A tyrosine on a target loop, next to a serine, a proline and an arginine, lay at the centre of the site studied here, with charged side chains on either flank. The target was a polymerase/histidinol phosphatase N-terminal domain-containing protein from Negativicutes, possibly a single domain of it, and the binder was a helical miniprotein of 94 residues. All structures and all gains or losses in binding came from computation, and none was checked by experiment.

Target sequence: MQTVLADLHVHTLLSPCAEVEMTPHHIVMRAAEYGIGAVAITDHNASANVPAALEAAQRYGVKVFPGMEVESSEEAHIVALFDTLEQLQSWQLLVDEHMNGMLNDVERFGAQYVVDAEDEFVREEQRLLHAPLLLTAAQVVQQVAALGGLTIAAHIDRPSYSILGQLGFIEPDFGFAAAEISAAGWQRKLQSKLQRLAGYLPFITNSDAHNIYDFVQGPKNLLQVEKLTIAELKLALAGKGMRNVLPGQFLDFCKE

Starting binder sequence: MTEREYEALKWKVRRLSMEVEKLERALVEIGEKYGEESEIYREFERLLDDAERALQRFYDAVSKDGPRGDPRRAERLLRELERAMDRFRRALRR

A model of the two together, with the target as the first chain:
């Protein structure tokens, strides 16, 4: 059994509006520096920066969960996490088949950069990543589960781009392992107000970081697990088998 | 509404959602500085609540009504959202 501080919702410079400093290498290096033992790389509808993060993970001894923040056809955001790059790549193929065909406009939406583990430019993603897929939220949840992944309903406290905001209700058996409260929403104590509406899901909170300051300052989850795997994370979120998640952990020394 | 009008409004929804998130972060910083029970925090919390409700109404008019939605209603709701956001920003200057 190990205790690990985790941030399960982090964007790289592949995501629109993320700062260029959010390279996979830099994120993982800062995680090691601040004692964040696990991160998930969850760019919008894309995963091309995950390989660089996995290389950095080996160098710095930080667990990187392969992941993605998916936007469903209802414009609801869903965090998907996997055990392996192969599972994520299988998911990416389904995502690619269901992109809506829009192209990026850097002036309007921001740059979308793919880099390697040495922070060297590889290519620019031409497809607009900040756009809905042609998959419903239900299809996303079911297909991620079929590939061995885990889904989290992202920032359910937000008025837009959340499944709760879009549908007004989350079916208890929809298939989410958890619901995320945004970093600001957590600090505003919105999780207590949402308990009656969505509290049958465990609540967690993450940075949803698009810059290093937000990554360091944002909330983390304290994981109590035997191994950093999707199966163990599912148990911890459910509070089963002596596994646990304690959300809402903040790093103190960043306030100076 | 036309396809170009719809796409422009969808873009505005995404941009303004990010702007409201910045206001929310400002509220959190006010709470850290003055305390969450302070009158200043409560004032900004009310201003943020107004902006979030206006954002929801604007979002609904664009995304849920879709391309067949009424562009005049969407523009009115956009202006309401912009005014709510401006009230927050003006309060920050005091």
């Amino acid at each position: 059994m190990q205790t690990v501080l985790a941030d399960l919702h982090v964007h790289t410079l592949l995501s629109p509006c993320a700062e260029v400093e959010m390279t996979p290498h830099h994120i993982v290096m800062r995680a090691a520096e601040y004692g964040i033992g696990a991160v998930a790389i969850t760019d919008h509808n894309a995963s091309a920066n995950v390989p660089a993060a996995l290389e950095a993970a080996q160098r710095y001894g930080v667990k990187v969960f392969p992941g993605m923040e998916v936007e469903s056809s209802e414009e609801a955001h869903i965090v998907a996490l996997f055990d392996t790059l192969e599972q994520l790549q299988s998911w990416q193929l389904l995502v690619d088949e269901h992109m809506n065909g829009m192209l990026n406009d850097v002036e309007r939406f921001g740059a979308q950069y793919v880099v390697d583990a040495e922070d060297e430019f590889v290519r620019e993603e031409q497809r607009l990543l900040h756009a809905p897929l042609l998959l419903t939220a239900a299809q996303v949840v079911q297909q991620v589960a079929a590939l061995g992944g885990l889904t989290i309903a992202a920032h359910i406290d937000r008025p837009s781009y959340s499944i709760l905001g879009q549908l007004g209700f989350i079916e208890p058996d929809f298939g989410f392992a958890a619901a995320e409260i945004s970093a600001a929403g957590w600090q505003r104590k919105l999780q207590s107000k949402l308990q009656r509406l969505a509290g049958y899901l465990p609540f967690i909170t993450n940075s949803d970081a698009h810059n290093i300051y937000d990554f360091v300052q944002g909330p983390k989850n304290l994981l109590q697990v035997e191994k950093l795997t999707i199966a163990e994370l599912k148990l911890a979120l459910a509070g089963k088998g002596m596994r646990n998640v304690l959300p809402g952990q903040f790093l103190d020394f960043c306030k100076e | 509404m036309t396809e170009r009008e719809y796409e422009a409004l969808k873009w505005k929804v995404r941009r303004l959602s990010m702007e409201v998130e910045k206001l929310e972060r400002a509220l959190v910083e006010i709470g850290e500085k003055y305390g969450e029970e302070s009158e200043i925090y409560r004032e900004f919390e009310r201003l943020l609540d107004d902006a979030e409700r206006a954002l929801q109404r604007f979002y609904d008019a664009v995304s849920k009504d879709g391309p067949r939605g009424d562009p005049r209603r969407a523009e009115r709701l956009l202006r309401e959202l912009e005014r709510a956001m401006d009230r927050f920003r003006r309060a920050l200057r005091r």

In the starting model, the binder's first and second helices both met the target loop that runs from R158 to the central tyrosine, Y161. Each mutant was made from, and compared with, the parent sequence, meaning the best design up to that point.

The first mutant combined W11E in helix 1 with L48I in helix 2. Binder W11 had packed against target R108 and F109, whereas L48 only grazed target R188. Together the substitutions were predicted to boost binding, and both entered the parent sequence. E11 formed a salt bridge with R108 and still rested against F109, while I48 remained at the margin of the interface. The new charge pair was the more plausible source of the gain, although the two changes were not separated.

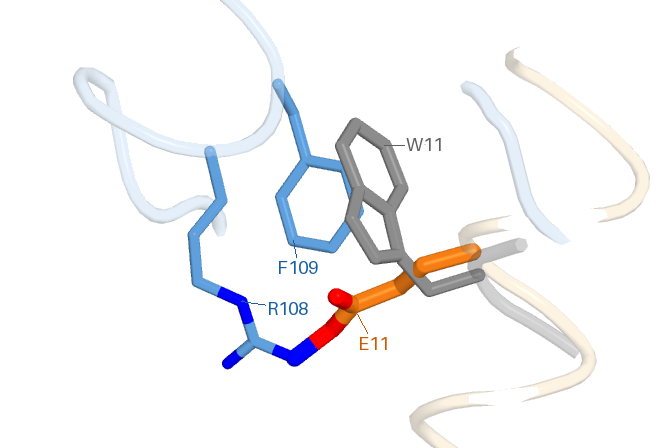
W11E beside target R108 and F109, with the old side chain in gray, the new one in orange and target residues in blue. Only one of the repeated predictions is pictured each time, with dashes for its possible hydrogen bonds; the text follows the consensus of the predictions, so the two can differ.

The next mutant paired E11W, which restored the tryptophan, with E52D in helix 2. Both binder glutamates had formed salt bridges, E11 with target R108 and E52 with target R188. This combination was predicted to be deleterious and was dropped. W11 packed against R108 and F109 and hydrogen-bonded to the R108 backbone, and D52 kept the bridge to R188, but binder E24 lost its packing against target A184 and R188. The result was consistent with a preference for an acid opposite R108, though the shorter side chain at position 52 could also have contributed.

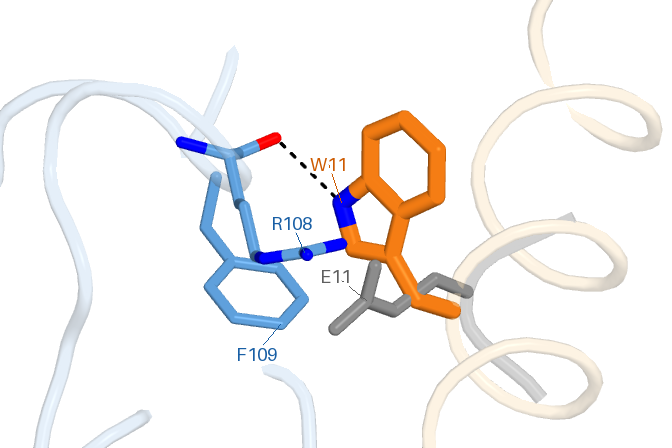
E11W shown with target R108 and F109.

S17G removed the side chain of a serine in helix 1 that had hydrogen-bonded to target S160. The substitution was predicted to destabilize the complex severely, and no reliable binding pose emerged. Glycine cannot supply the hydroxyl group for that bond and also tends to weaken helices, so either effect may have been responsible.

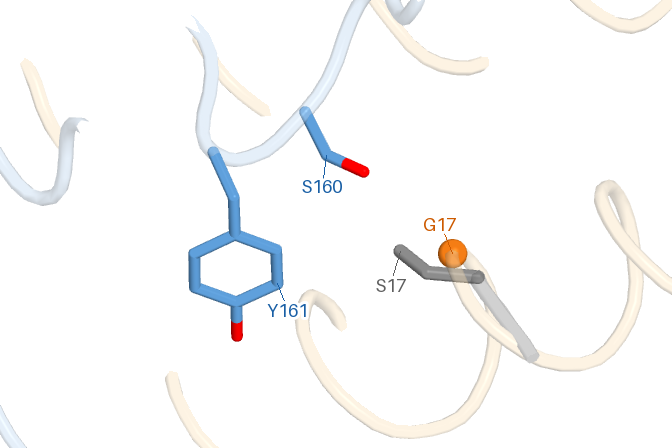
S17G next to target S160 and Y161.

R14K altered a helix 1 arginine with several partners on the target: it formed a salt bridge with E71, hydrogen-bonded to the H130 backbone and packed against H130 and Y161. The mutant was predicted to diminish binding and was not retained. K14 preserved the contacts with H130 and gained one with F109, but reached neither E71 nor Y161. A positive charge alone was evidently insufficient, perhaps because lysine lacks the length and flat end group of arginine.

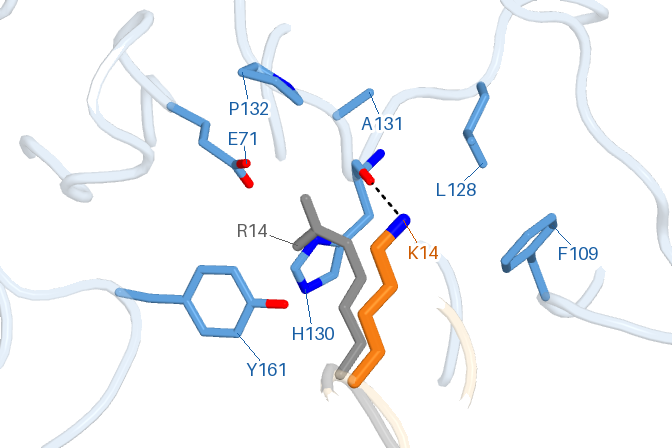
R14K among target residues including E71, F109, H130 and Y161.

With S17W, the binder serine that bonded to target S160 gave way to the largest amino acid. A sharp loss of binding was predicted, and the mutant could not be placed on the target with confidence. An indole ring probably had no room so close to the target loop, and it could not have reproduced the short hydrogen bond of serine.

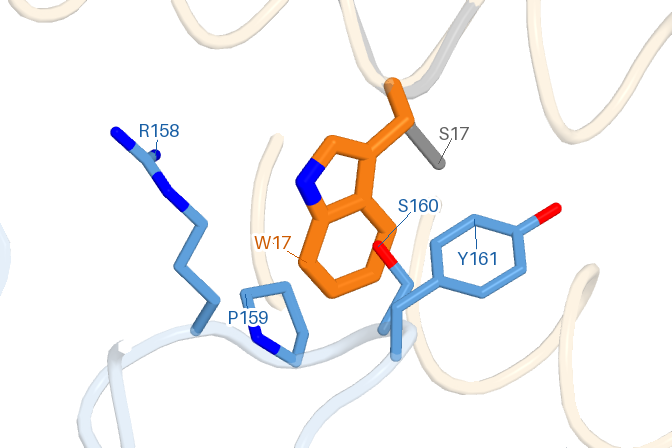
S17W laid onto the earlier design's pose, with target R158, P159, S160 and Y161.

In helix 2, Q56R replaced a glutamine that had packed against target P159 and hydrogen-bonded to its backbone. This substitution was predicted to stabilize the complex and was carried forward. R56 kept both interactions and extended along the target, packing against G165 and adding hydrogen bonds to the G165 backbone and to Q166. Binder E52 also came to rest against P159, while E24 lost its packing against target A184 and R188 and moved away from the like-charged D157. The longer side chain, with its several hydrogen-bond donors, appeared well suited to the backbone carbonyls exposed here.

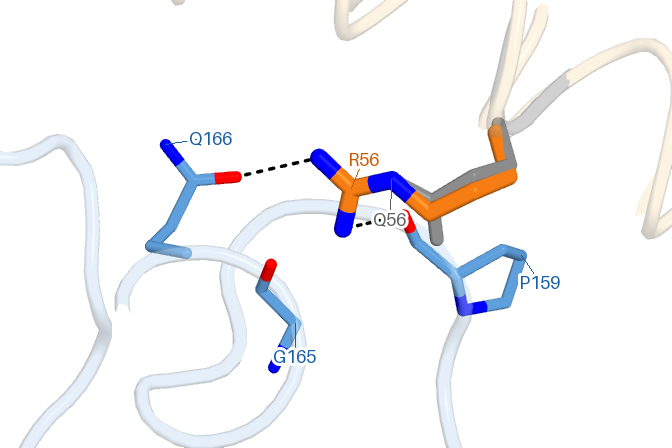
Q56R alongside target P159, G165 and Q166.

E24F placed an aromatic ring in helix 1 where the glutamate, in the updated parent sequence, formed a salt bridge with target R158. The change was predicted to be deleterious and was discarded. F24 packed against R158 and A184, but the charge pair was gone. Further along the helix, binder R14 gained contacts, while K10, V13 and S17 lost theirs with target E75, Y161 and S160, respectively. The added nonpolar contact apparently did not compensate for the missing salt bridge and the rearrangement that accompanied it.

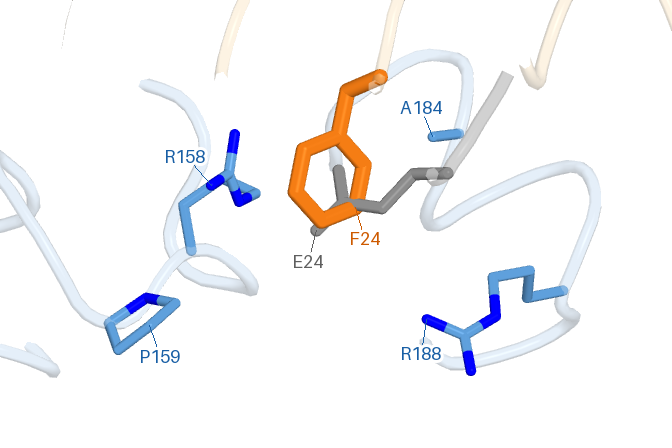
E24F with target R158, P159, A184 and R188.

The neighbouring binder residue, which had formed a salt bridge with target D214, was changed by R25F. Binding was predicted to be greatly diminished, and no dependable model of the complex was obtained. Phenylalanine offers nothing to a carboxylate, and the loss of the charge pair, the bulk of the ring, or both may have disturbed docking.

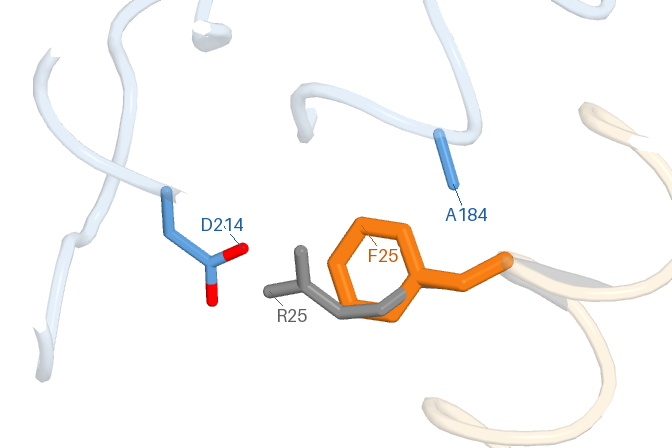
R25F superimposed on the earlier design's pose, near target A184 and D214.

R14K was then examined in the parent sequence containing R56, where the arginine still engaged target E71, H130 and Y161. As before, it was predicted to destabilize the complex and was set aside. K14 again contacted F109 and H130 without reaching E71 or Y161, and this time the bridge between binder R25 and target D214 was also lost. The agreement between two backgrounds strengthened the inference that lysine fitted this position poorly.

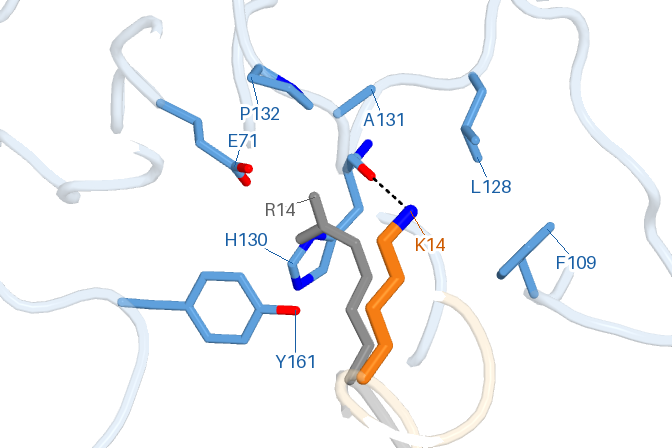
R14K in the parent sequence containing R56, with target E71, F109, H130 and Y161.

R14Y exchanged the same arginine, with its bridge to target E71 and its contacts with H130 and Y161, for an uncharged aromatic residue. The substitution was predicted to be roughly neutral, so the parent sequence was kept. Y14 packed against F109 and H130 with neither the salt bridge nor the backbone hydrogen bond, and binder R15 gained a hydrogen bond to the backbone of target R108. The bridge to E71 was therefore not indispensable, and its loss alone could not explain the lysine results. A large, flat group, which arginine and tyrosine share, may have mattered more than charge.

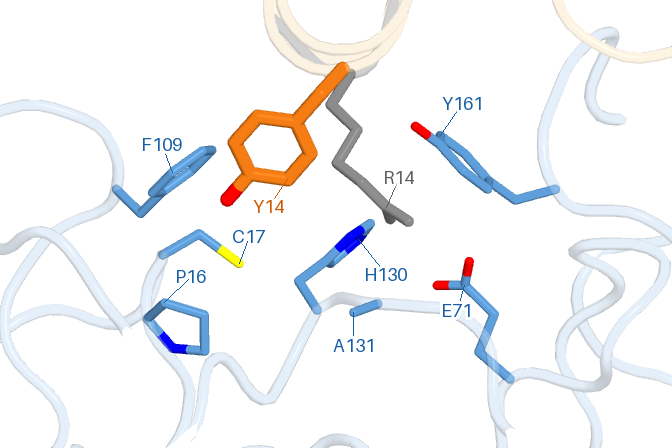
R14Y surrounded by target residues including E71, F109, H130 and Y161.

S17I introduced a branched, nonpolar side chain. In the current parent sequence, binder S17 hydrogen-bonded to target S160, made a backbone hydrogen bond with R158 and packed against Y161. The mutant was predicted to be strongly deleterious and yielded no credible pose. Since glycine, tryptophan and isoleucine all had this effect, the position seemed to need both small size and a hydroxyl group.

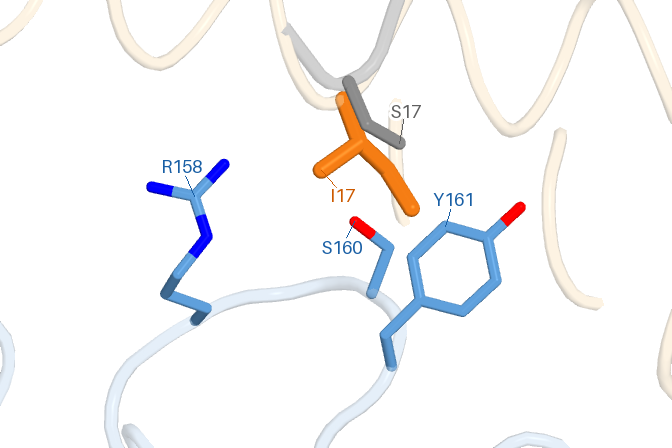
S17I overlaid on the earlier design's pose, with target R158, S160 and Y161.

One helical turn away, V13L lengthened a binder side chain that had packed against target Y161. Binding was predicted to be essentially unchanged, and valine was retained. L13 made only slight contact with Y161. Elsewhere, binder R25 gained a hydrogen bond to the backbone of target S207, and R56 lost its bond to Q166. The position appeared to tolerate either aliphatic residue, with no advantage from the extra carbon.

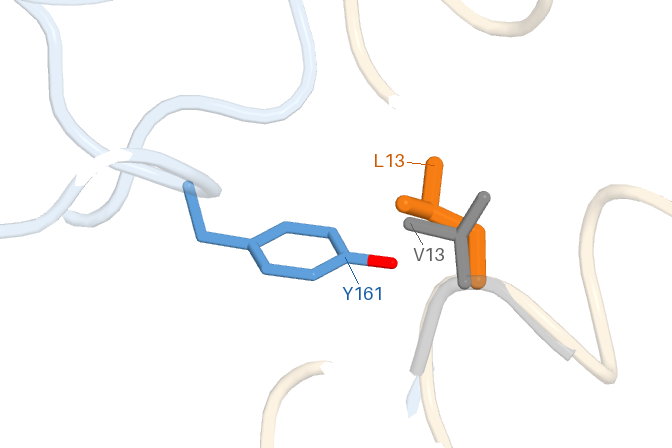
V13L opposite target Y161.

L55A shortened a helix 2 leucine that had packed against target P159. It was predicted to destabilize the complex markedly, leaving no trustworthy pose. Alanine was probably too short to cover the proline ring, and the truncation may also have loosened packing within the binder.

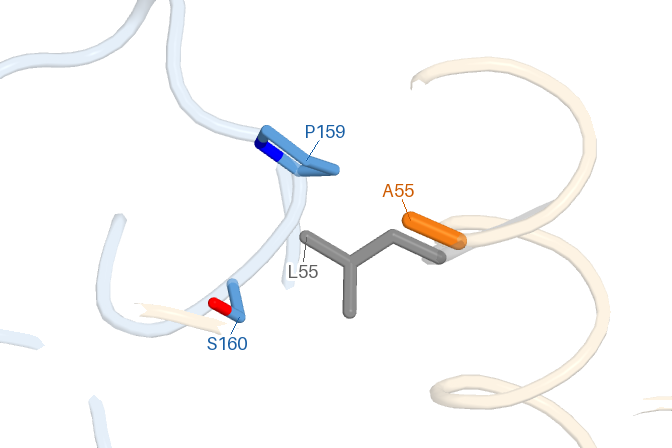
L55A near target P159 and S160.

Y59F removed a hydroxyl group from helix 2. The tyrosine had hydrogen-bonded to target E75 and Q166 and packed against both, as well as against S160 and Y161. The substitution was predicted to be beneficial and joined the parent sequence. F59 gave up the hydrogen bonds and the contact with E75 but kept the remaining packing, and binder S63 gained a hydrogen bond to Q166. The ring thus seemed to be the useful part. The hydroxyl may have cost more to strip of water than its bonds returned, although the contacts alone did not establish this.

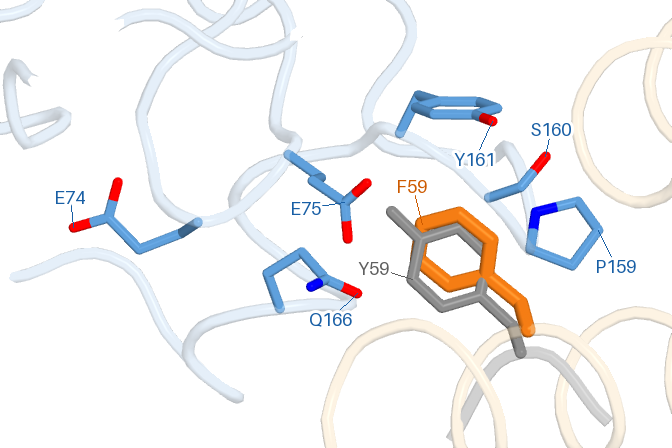
Y59F with target residues including E75, S160, Y161 and Q166.

V28N made a helix 1 position polar where valine had packed against target A184 and Q187. This was predicted to diminish binding, and the substitution was not adopted. N28 packed against Q187 and hydrogen-bonded to it but no longer touched A184, which binder E24 now contacted. Binder S17 also lost its backbone hydrogen bond with target R158. The new polar bond was probably a poor exchange for the nonpolar contact of valine.

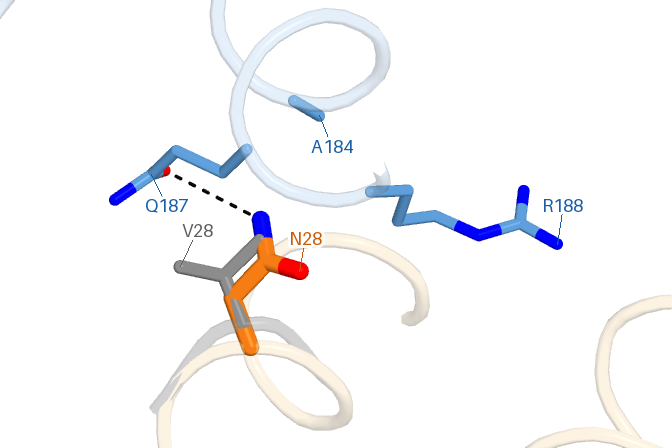
V28N beside target A184, Q187 and R188.

The best design overall carried W11E, L48I, Q56R and Y59F. It was predicted to bind far better than the starting design, and its interface was modelled with confidence.

Final binder sequence: MTEREYEALKEKVRRLSMEVEKLERALVEIGEKYGEESEIYREFERLIDDAERALRRFFDAVSKDGPRGDPRRAERLLRELERAMDRFRRALRR

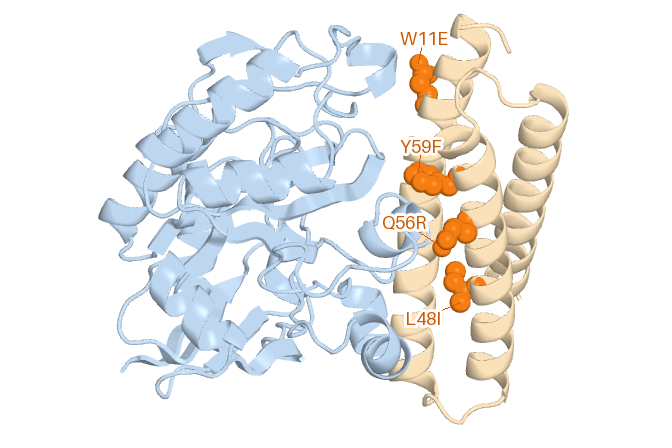
The whole final complex, with the target in pale blue, the binder in pale orange and side chains that differ from the start as orange spheres.

Taken together, the predictions favored a binder that fitted closely around the target loop from R158 to Y161. They favored serine at binder position 17 to bond with S160, leucine at 55 against P159, phenylalanine at 59 against S160, Y161 and Q166, and arginine at 56 to reach the G165 backbone. Position 14 suited a large, flat side chain against H130, either arginine or tyrosine, position 13 accepted valine or leucine, and position 28 was better with valine than asparagine. Around this centre, the predictions favored complementary charges: binder E24 opposite target R158, R25 opposite D214 and, less certainly, E11 opposite R108. The changes to avoid were glycine or bulky residues at 17, truncation of L55, lysine at 14, and phenylalanine in place of the charged residues at 24 and 25.